Redesigning a minibinder against an actinobacterial molybdopterin oxidoreductase, one variant at a time

The target is a molybdopterin oxidoreductase from Actinomycetota, and the sequence shown may be only one domain of it.

Target sequence: MHLAHYLGLLHRSQNDLADAFRAVRLGHPREPDLYGVCERLAAQCRDQARRLEPFLRRYGPSAPEEPERMHGTLFSGARRGALGLLRDLHDLYLLATECEVSWALIGHAAKGARDEELLDLVRHCGQETAVHLLWLRSRMRQAAPQALVVQAW

Starting binder: SSAREEILKLYNRIKKEDKELADDLSPFVEKSKKLSEEFKKDLIFYMSSMYEFTAKRKKEFKNQ

Predicted starting complex, target first:
């Protein structure tokens, strides 16, 4: 069933995003707010992946072939400097946006399957993800002047 | 109740310092009326982080 594969991809993506938040936290130690915030973001992403696991079992396993990743490139590690920080935050935003879209699509599939428990999970995780994107957007705006203007001069 | 009151206090402080952030936050502040205590506490955490970082940075740069 393609739903089982899509749930598996989202489970993987949420764990990868959690790892990426922790990598950015460690890679930018001169940003004091990232220490606590990225750890909470990572913990929430990992908790979302954990909460998916009953549904992976409910709808899987599928055929022997795994579907390809929803996107081809995972976050490969933190960059350096002011521009590196902005680019890392941008990558995190795109990854989190992919997760937001995936939760929304799974919500529509759950309606079709009449799975109220999965719909409740989608609502919970969608609310969390919306706040994650809000924080990332705010933090990118704060980082942009140093990265794009001040450092160029 | 008290979580909602803290959200409103934070929102009003942010609005004084950063109108763009306040505009982005406004839909979340309004939605929080109808959402769980867990979500409200989560929102307080992220709002506090955004406020503390912005307000402290502005003060430190002004004093330099």
């Amino acid at each position: 069933m393609h739903l089982a594969h899509y749930l598996g991809l989202l489970h993987r993506s949420q764990n990868d995003l959690a790892d990426a938040f922790r990598a950015v936290r460690l890679g930018h130690p001169r940003e004091p707010d990232l220490y606590g915030v990225c750890e909470r973001l990572a913990a929430q992403c990992r908790d979302q992946a954990r909460r998916l696991e009953p549904f992976l079992r409910r709808y899987g396993p599928s055929a022997p072939e795994e579907p390809e990743r929803m996107h081809g490139t995972l976050f490969s590690g933190a960059r350096r400097g002011a521009l590196g920080l902005l680019r890392d935050l941008h990558d995190l935003y795109l990854l989190a946006t992919e997760c937001e879209v995936s939760w929304a699509l799974i919500g529509h599939a759950a309606k079709g399957a009449r799975d109220e428990e999965l719909l409740d999970l989608v609502r919970h995780c969608g609310q969390e993800t919306a706040v994650h994107l809000l924080w990332l957007r705010s933090r990118m705006r704060q980082a942009a002047p140093q990265a794009l203007v001040v450092q160029a001069w | 109740s008290s979580a909602r009151e803290e959200i409103l206090k934070l929102y009003n402080r942010i609005k004084k310092e950063d109108k763009e952030l306040a505009d982005d936050l406004s839909p979340f502040v309004e939605k929080s009326k109808k959402l769980s205590e867990e979500f409200k506490k989560d929102l307080i955490f992220y709002m506090s982080s955004m406020y503390e970082f912005t307000a402290k940075r502005k003060k430190e740069f002004k004093n330099q």

Every structure and every outcome below was computed, with a structure prediction model's interface score standing in for an assay, so nothing here was measured.

The first variant carried Met50Asn, on the binder's third helix. After Met50Asn, the affinity for the target was predicted to be much lower. Met50 had packed against the target's Leu134, Trp135 and Ser138, whereas the model could not place Asn50 with confidence. A likely reason is that a short polar side chain is a poor substitute for a greasy one beside leucine and tryptophan. The best design so far kept Met50.

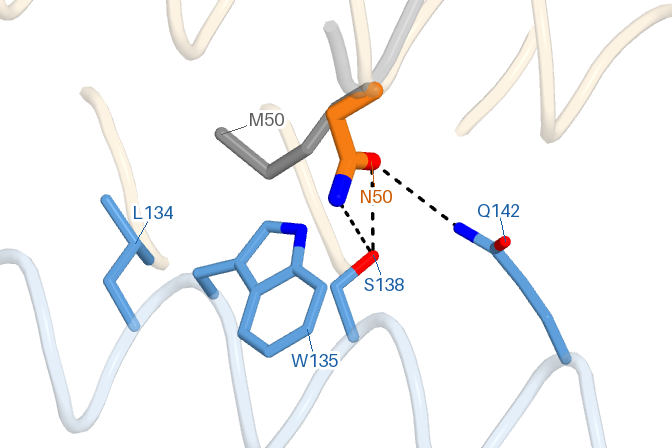
Met50Asn on the binder, with the old side chain in gray, the new one in orange, and the target's Leu134, Trp135, Ser138 and Gln142 in blue. Throughout, dashed lines are the polar contacts of just the one model drawn; the text follows the consensus of the predictions, so the two can differ.

The next variant had Lys31Leu, on the second helix. Here Lys31Leu was predicted to lower binding. Lys31 had made no steady contact, while Leu31 packed on the target's Ala130, Val131 and Leu134. Elsewhere, however, the binder's Glu20 lost its salt bridge with the target's Arg141, and Leu25 came off Leu134. The new apolar contact probably did not repay those losses. Lys31 stayed.

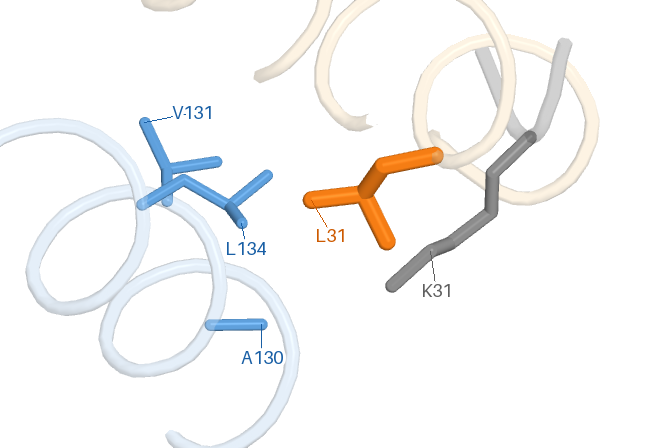
Lys31Leu on the binder, near the target's Ala130, Val131 and Leu134.

Phe45Asp and Arg57Thr, both on the third helix, were tried together. Were the binder to take on Phe45Asp and Arg57Thr, the predicted result would be a large loss of binding. Phe45 had lain against the target's Val37 and Arg40, and Arg57 had only grazed Gln142; neither replacement was placed with confidence. Asp45 could in principle have attracted Arg40, so the missing aromatic bulk may have mattered more, though the pair was not separated. Both original residues were kept.

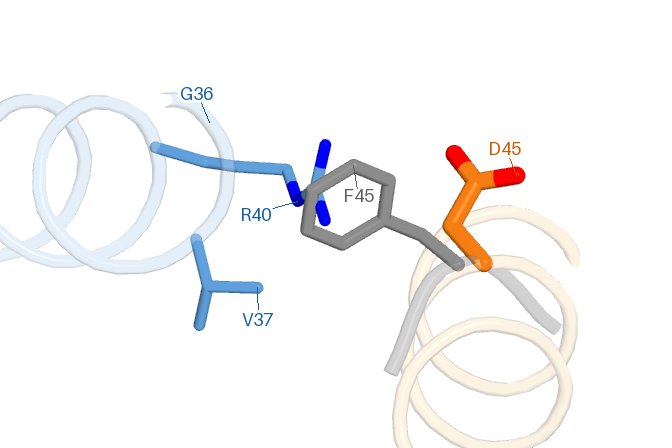
Phe45Asp on the binder, near the target's Gly36, Val37 and Arg40.

Another variant combined Asp24Ile on the second helix with Ser49Asn on the third. After Asp24Ile and Ser49Asn, the affinity for the target was predicted to be lower. Asp24 had formed a salt bridge with the target's Arg141; Ile24 packed on Leu134 instead. Asn49 improved on Ser49's slight contacts, packing on Val37 and hydrogen bonding to Trp135. Losing the charge pair with Arg141 may explain the result, but the two mutations were not tested apart. Neither was carried forward.

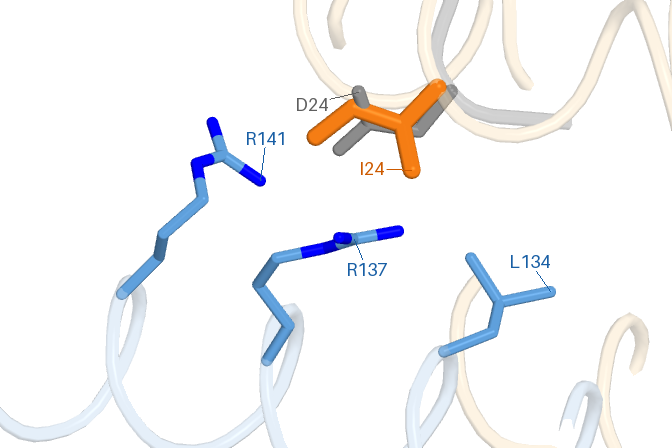
Asp24Ile on the binder, near the target's Leu134, Arg137 and Arg141.

Leu43Arg and Arg57Lys, on the third helix, came next. Here Leu43Arg and Arg57Lys were predicted to lower binding greatly. Leu43 had packed on the target's Val131, and Arg57 had made only a glancing contact with Gln142. The model gave no dependable position for either new side chain. Placing a charge beside valine is a plausible cause, since Arg57Lys at least preserved its charge, but the pair leaves this open. The best design so far was unchanged.

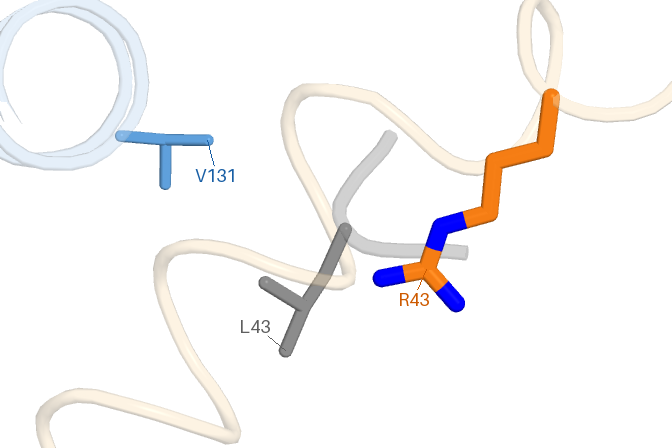
Leu43Arg on the binder, near the target's Val131.

Phe53Thr, toward the end of the third helix, was then tried alone. Were the binder to take on Phe53Thr, the result would be a predicted loss of binding. Phe53 had packed on the target's Asp33, Arg139 and Gln142; the smaller Thr53 still touched Asp33 and Gln142 but no longer Arg139. The binder's Glu20 also lost its salt bridge with Arg141, despite new contacts from Asp24, Phe28 and Lys31. Threonine was probably too small to fill the space. Phe53 stayed.

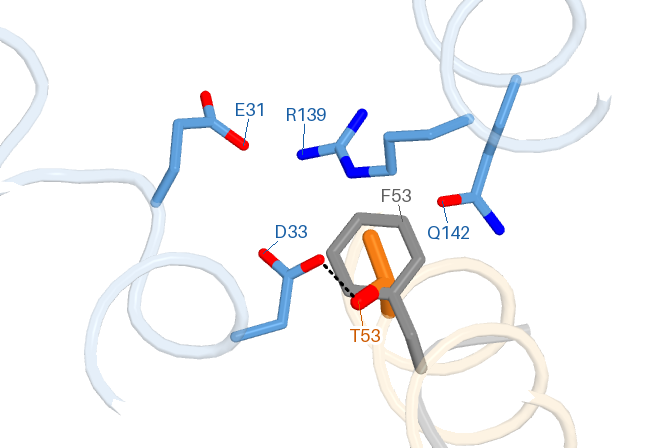
Phe53Thr on the binder, near the target's Glu31, Asp33, Arg139 and Gln142.

Asp42Leu and Phe45Met changed two neighbors on the third helix. After Asp42Leu and Phe45Met, the affinity for the target was predicted to be much lower. Asp42 had held the target's Arg40 in a salt bridge and hydrogen bonded to Gln44, while Phe45 had packed on Val37 and Arg40. Neither new residue had a trustworthy placement. Leucine cannot supply the charge that Arg40 had been paired with, which may account for part of the loss. Asp42 and Phe45 were both retained.

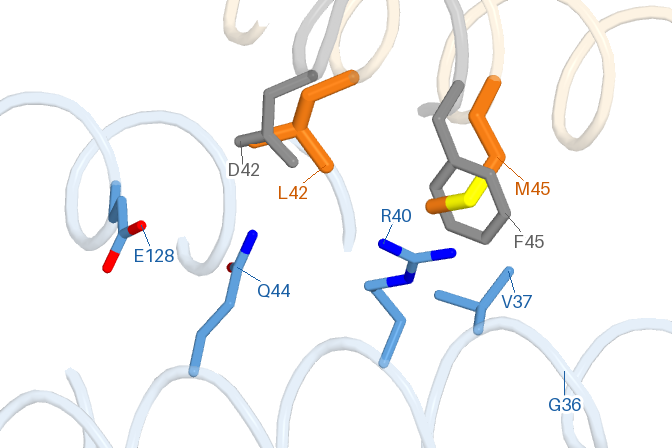
Asp42Leu and Phe45Met on the binder, near the target's Gly36, Val37, Arg40, Gln44 and Glu128.

Phe28Tyr, on the second helix, added a single hydroxyl group. Here Phe28Tyr was predicted to lower binding greatly. Phe28 had packed on the target's Ala130, Val131 and Leu134; Tyr28 kept the first and last but lost Val131. Leu25 also lost Leu134, and Met50 lost Ser138. The added polar group may sit badly among these apolar neighbors. Phe28 remained.

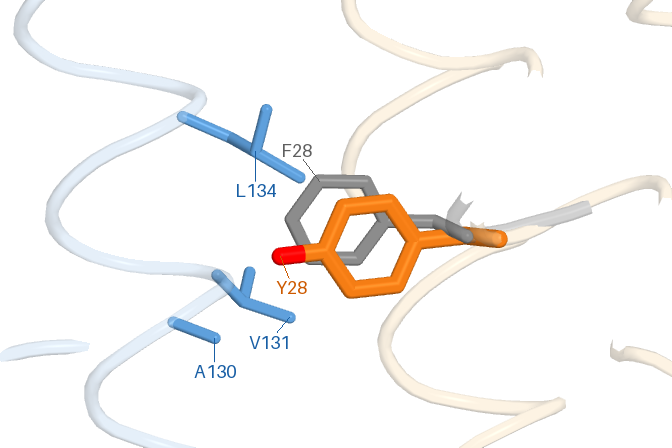
Phe28Tyr on the binder, near the target's Ala130, Val131 and Leu134.

A further pair, Phe45Lys and Phe53Arg, replaced two aromatic residues of the third helix with basic ones. Were the binder to take on Phe45Lys and Phe53Arg, the result would be a predicted loss of binding. Lys45 made no steady contact in place of Phe45's packing on the target's Val37 and Arg40. Arg53 gained a salt bridge with Glu31 but lay close to the like-charged Arg139. The whole pose shifted, so the loss cannot be pinned on either residue. Both phenylalanines were kept.

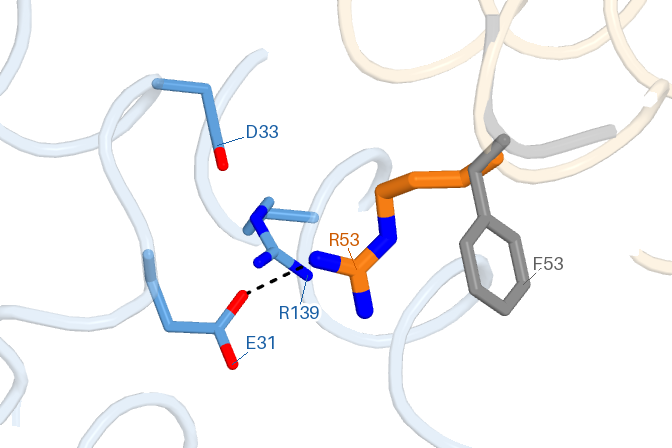
Phe53Arg on the binder, near the target's Glu31, Asp33 and Arg139.

Position 50 was revisited with Met50Leu. After Met50Leu, the affinity for the target was predicted to be higher. Leu50 kept Met50's packing on the target's Trp135 and Ser138, exchanged Leu134 for Arg139, and gained a hydrogen bond from its backbone to Gln142. Leucine is as apolar as methionine but more compact, which may suit this spot. Leu50 was carried forward into the best design so far.

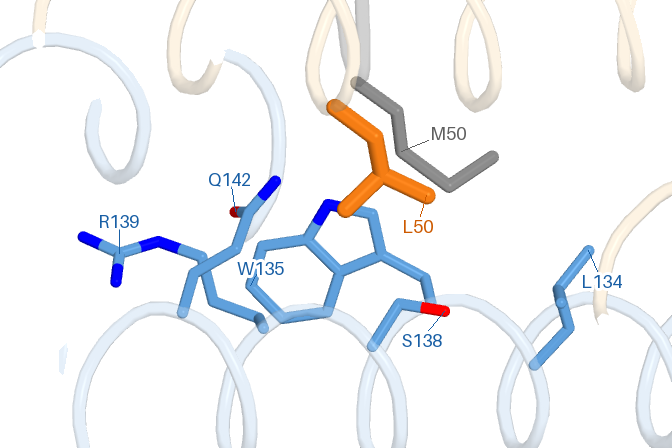
Met50Leu on the binder, near the target's Leu134, Trp135, Ser138, Arg139 and Gln142.

Glu20Phe, on the second helix, and Leu50Phe were then introduced together. Here Glu20Phe and Leu50Phe were predicted to lower binding greatly. Phe20 packed on the target's Arg141, which Glu20 had only grazed in this design. Phe50 touched Ser138 and Gln142 but lost Trp135, Arg139 and the backbone hydrogen bond. Phenylalanine may be too bulky at position 50, though Glu20Phe could share the blame. Glu20 and Leu50 stayed.

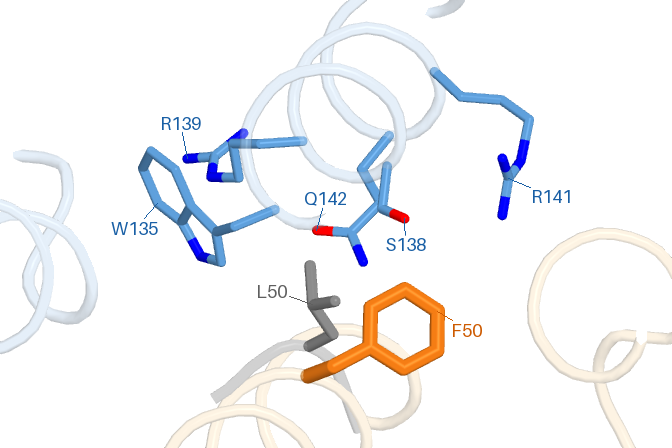
Leu50Phe on the binder, near the target's Trp135, Ser138, Arg139, Arg141 and Gln142.

Tyr46Asp altered the middle of the third helix. Were the binder to take on Tyr46Asp, the predicted result would be a large loss of binding. Tyr46 had packed on the target's Val37, Arg40, Leu41, Val131, His132 and Trp135 and hydrogen bonded to Gln44. Asp46 had no confident position. A small charged residue probably cannot replace so broad an aromatic contact. Tyr46 was kept.

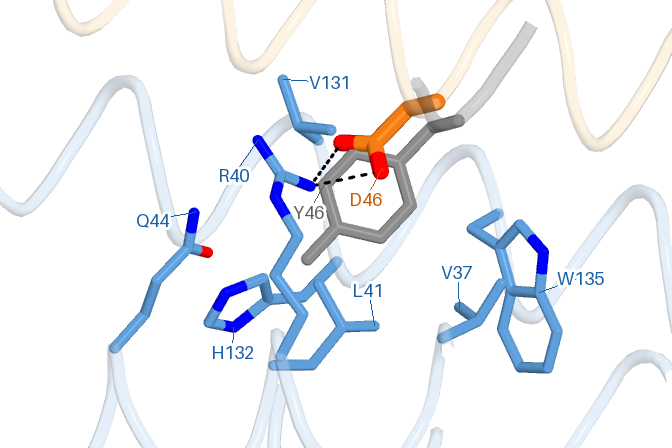
Tyr46Asp on the binder, near the target's Val37, Arg40, Leu41, Gln44, Val131, His132 and Trp135.

Phe28Ala tested the second helix again. After Phe28Ala, the affinity for the target was predicted to be much lower. Where Phe28 had packed on the target's Ala130, Val131 and Leu134, Ala28 made only slight contact with Leu134. The binder's Phe39 also moved off Val131 and onto His124 and Glu128. Alanine most likely left too much apolar surface uncovered. Phe28 stayed once more.

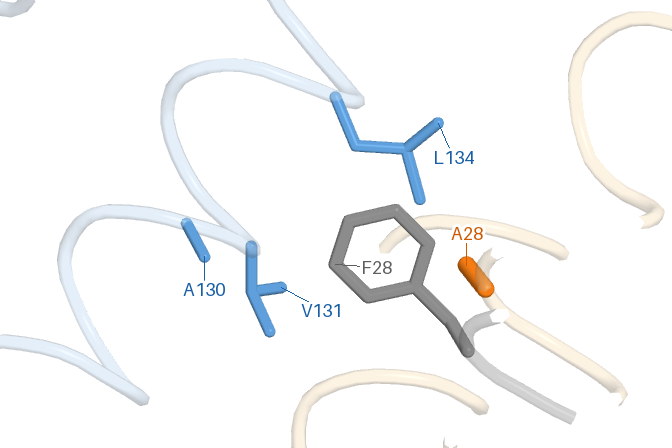
Phe28Ala on the binder, near the target's Ala130, Val131 and Leu134.

Glu20Asp and Tyr46Leu formed the next pair. Here Glu20Asp and Tyr46Leu were predicted to lower binding greatly. Asp20 packed on the target's Arg141. Leu46 kept Val37, Leu41, Val131 and Trp135 but gave up Arg40, His132 and the hydrogen bond to Gln44. Leucine has neither tyrosine's ring nor its hydroxyl, a probable handicap here, although the pair was not split. Neither mutation was kept.

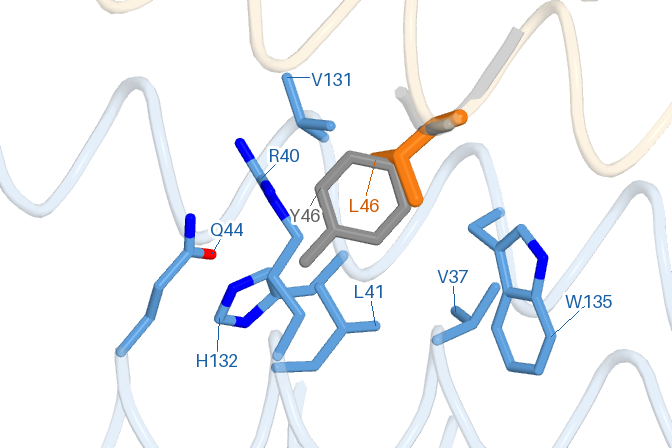
Tyr46Leu on the binder, near the target's Val37, Arg40, Leu41, Gln44, Val131, His132 and Trp135.

Phe39Asn and Thr54Asn changed both ends of the third helix's contact surface. Were the binder to take on Phe39Asn and Thr54Asn, the result would be a predicted improvement in binding. Phe39 had packed on the target's Gln127 and Val131; Asn39 kept Gln127 and hydrogen bonded to His124. Asn54 packed on Gln142, to which Thr54 had hydrogen bonded. The binder's Glu38 gained a salt bridge with Arg51, while Leu50 lost its backbone hydrogen bond. A polar residue may suit the polar surroundings at 39, but the two mutations were never separated. Both joined the best design so far.

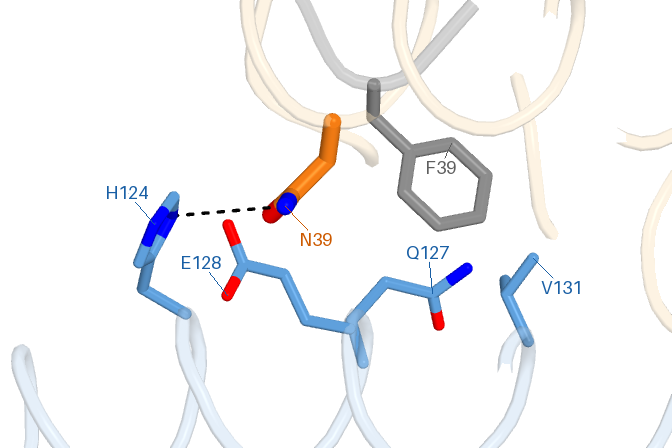
Phe39Asn on the binder, near the target's His124, Gln127, Glu128 and Val131.

Phe53Tyr returned to the end of the third helix. After Phe53Tyr, the affinity for the target was predicted to be much lower. Tyr53 packed on the same target residues as Phe53: Asp33, Arg139 and Gln142. Its own contacts therefore do not explain the drop. Elsewhere, Glu20 lost its salt bridge with Arg141 and Glu38 lost the one with Arg51, which may have contributed. Phe53 was retained.

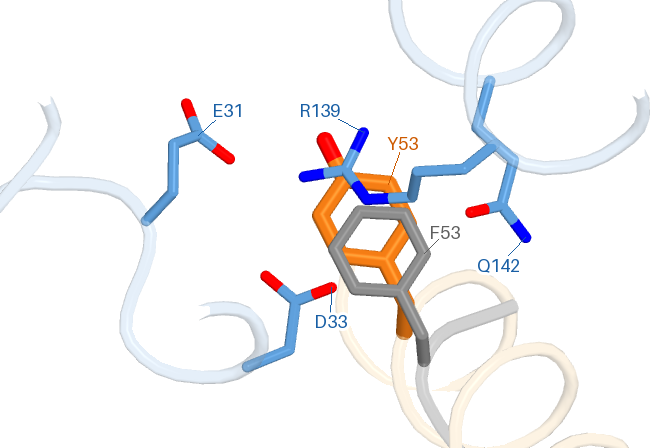
Phe53Tyr on the binder, near the target's Glu31, Asp33, Arg139 and Gln142.

Phe53Tyr was also tried alongside Ile7Leu, on the first helix. Here Ile7Leu and Phe53Tyr were predicted to lower binding. Residue 7 made no steady contact before or after, and Tyr53 again matched Phe53's contacts. Leu43 gained packing on the target's Val131 and Leu50 regained its backbone hydrogen bond to Gln142, but Glu38 lost its salt bridge with Arg51. The contacts offer no clear explanation beyond that loss. Neither mutation was carried forward.

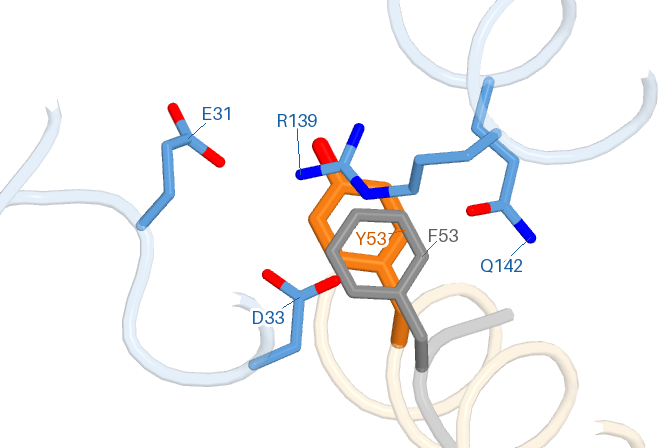
Phe53Tyr on the binder, near the target's Glu31, Asp33, Arg139 and Gln142.

The best design overall was therefore the starting binder with Met50Leu, Phe39Asn and Thr54Asn, and its predicted binding was much stronger than that of the starting design.

Final binder: SSAREEILKLYNRIKKEDKELADDLSPFVEKSKKLSEENKKDLIFYMSSLYEFNAKRKKEFKNQ

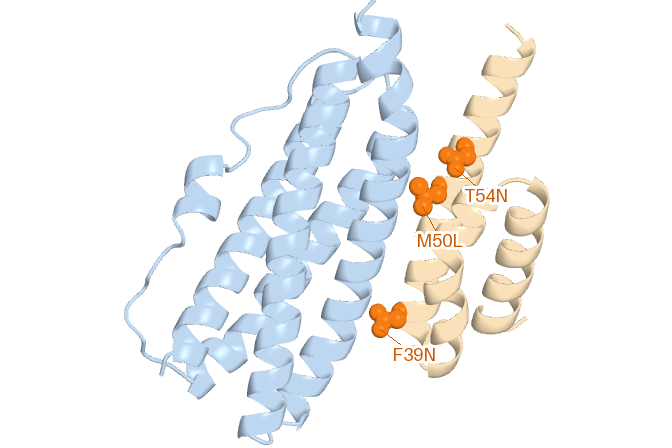
The whole final complex, with the target in pale blue, the binder in pale orange, and the side chains that differ from the start as orange spheres.

What this target wants from a binder, as far as the predictions go, is an apolar and aromatic core flanked by well-placed charges. Position 28 favors phenylalanine against Ala130, Val131 and Leu134: both a smaller residue and a more polar ring were predicted to do much worse. Position 46 favors tyrosine, whose broad contact aspartate could not replace; leucine also fared badly, though only alongside another mutation. Position 50 favors a compact apolar side chain, with leucine ahead of methionine, asparagine strongly disfavored, and phenylalanine doubtful because it was tested in a pair. Position 53 favors phenylalanine over threonine and even over tyrosine, for reasons the contacts leave unclear. Phenylalanine also looks best at 45, but each replacement there came with a second mutation.

Around this core, acids at 24 and 42 appear useful for pairing with the target's Arg141 and Arg40, again on evidence from paired mutations. Asparagines at 39 and 54 are favored as a pair, without showing which matters more. The predictions advise against a charge at 43, with the same caution about pairing, and against assuming that extra greasy contact always helps: leucine at 31 gained plenty and was still predicted to bind less well.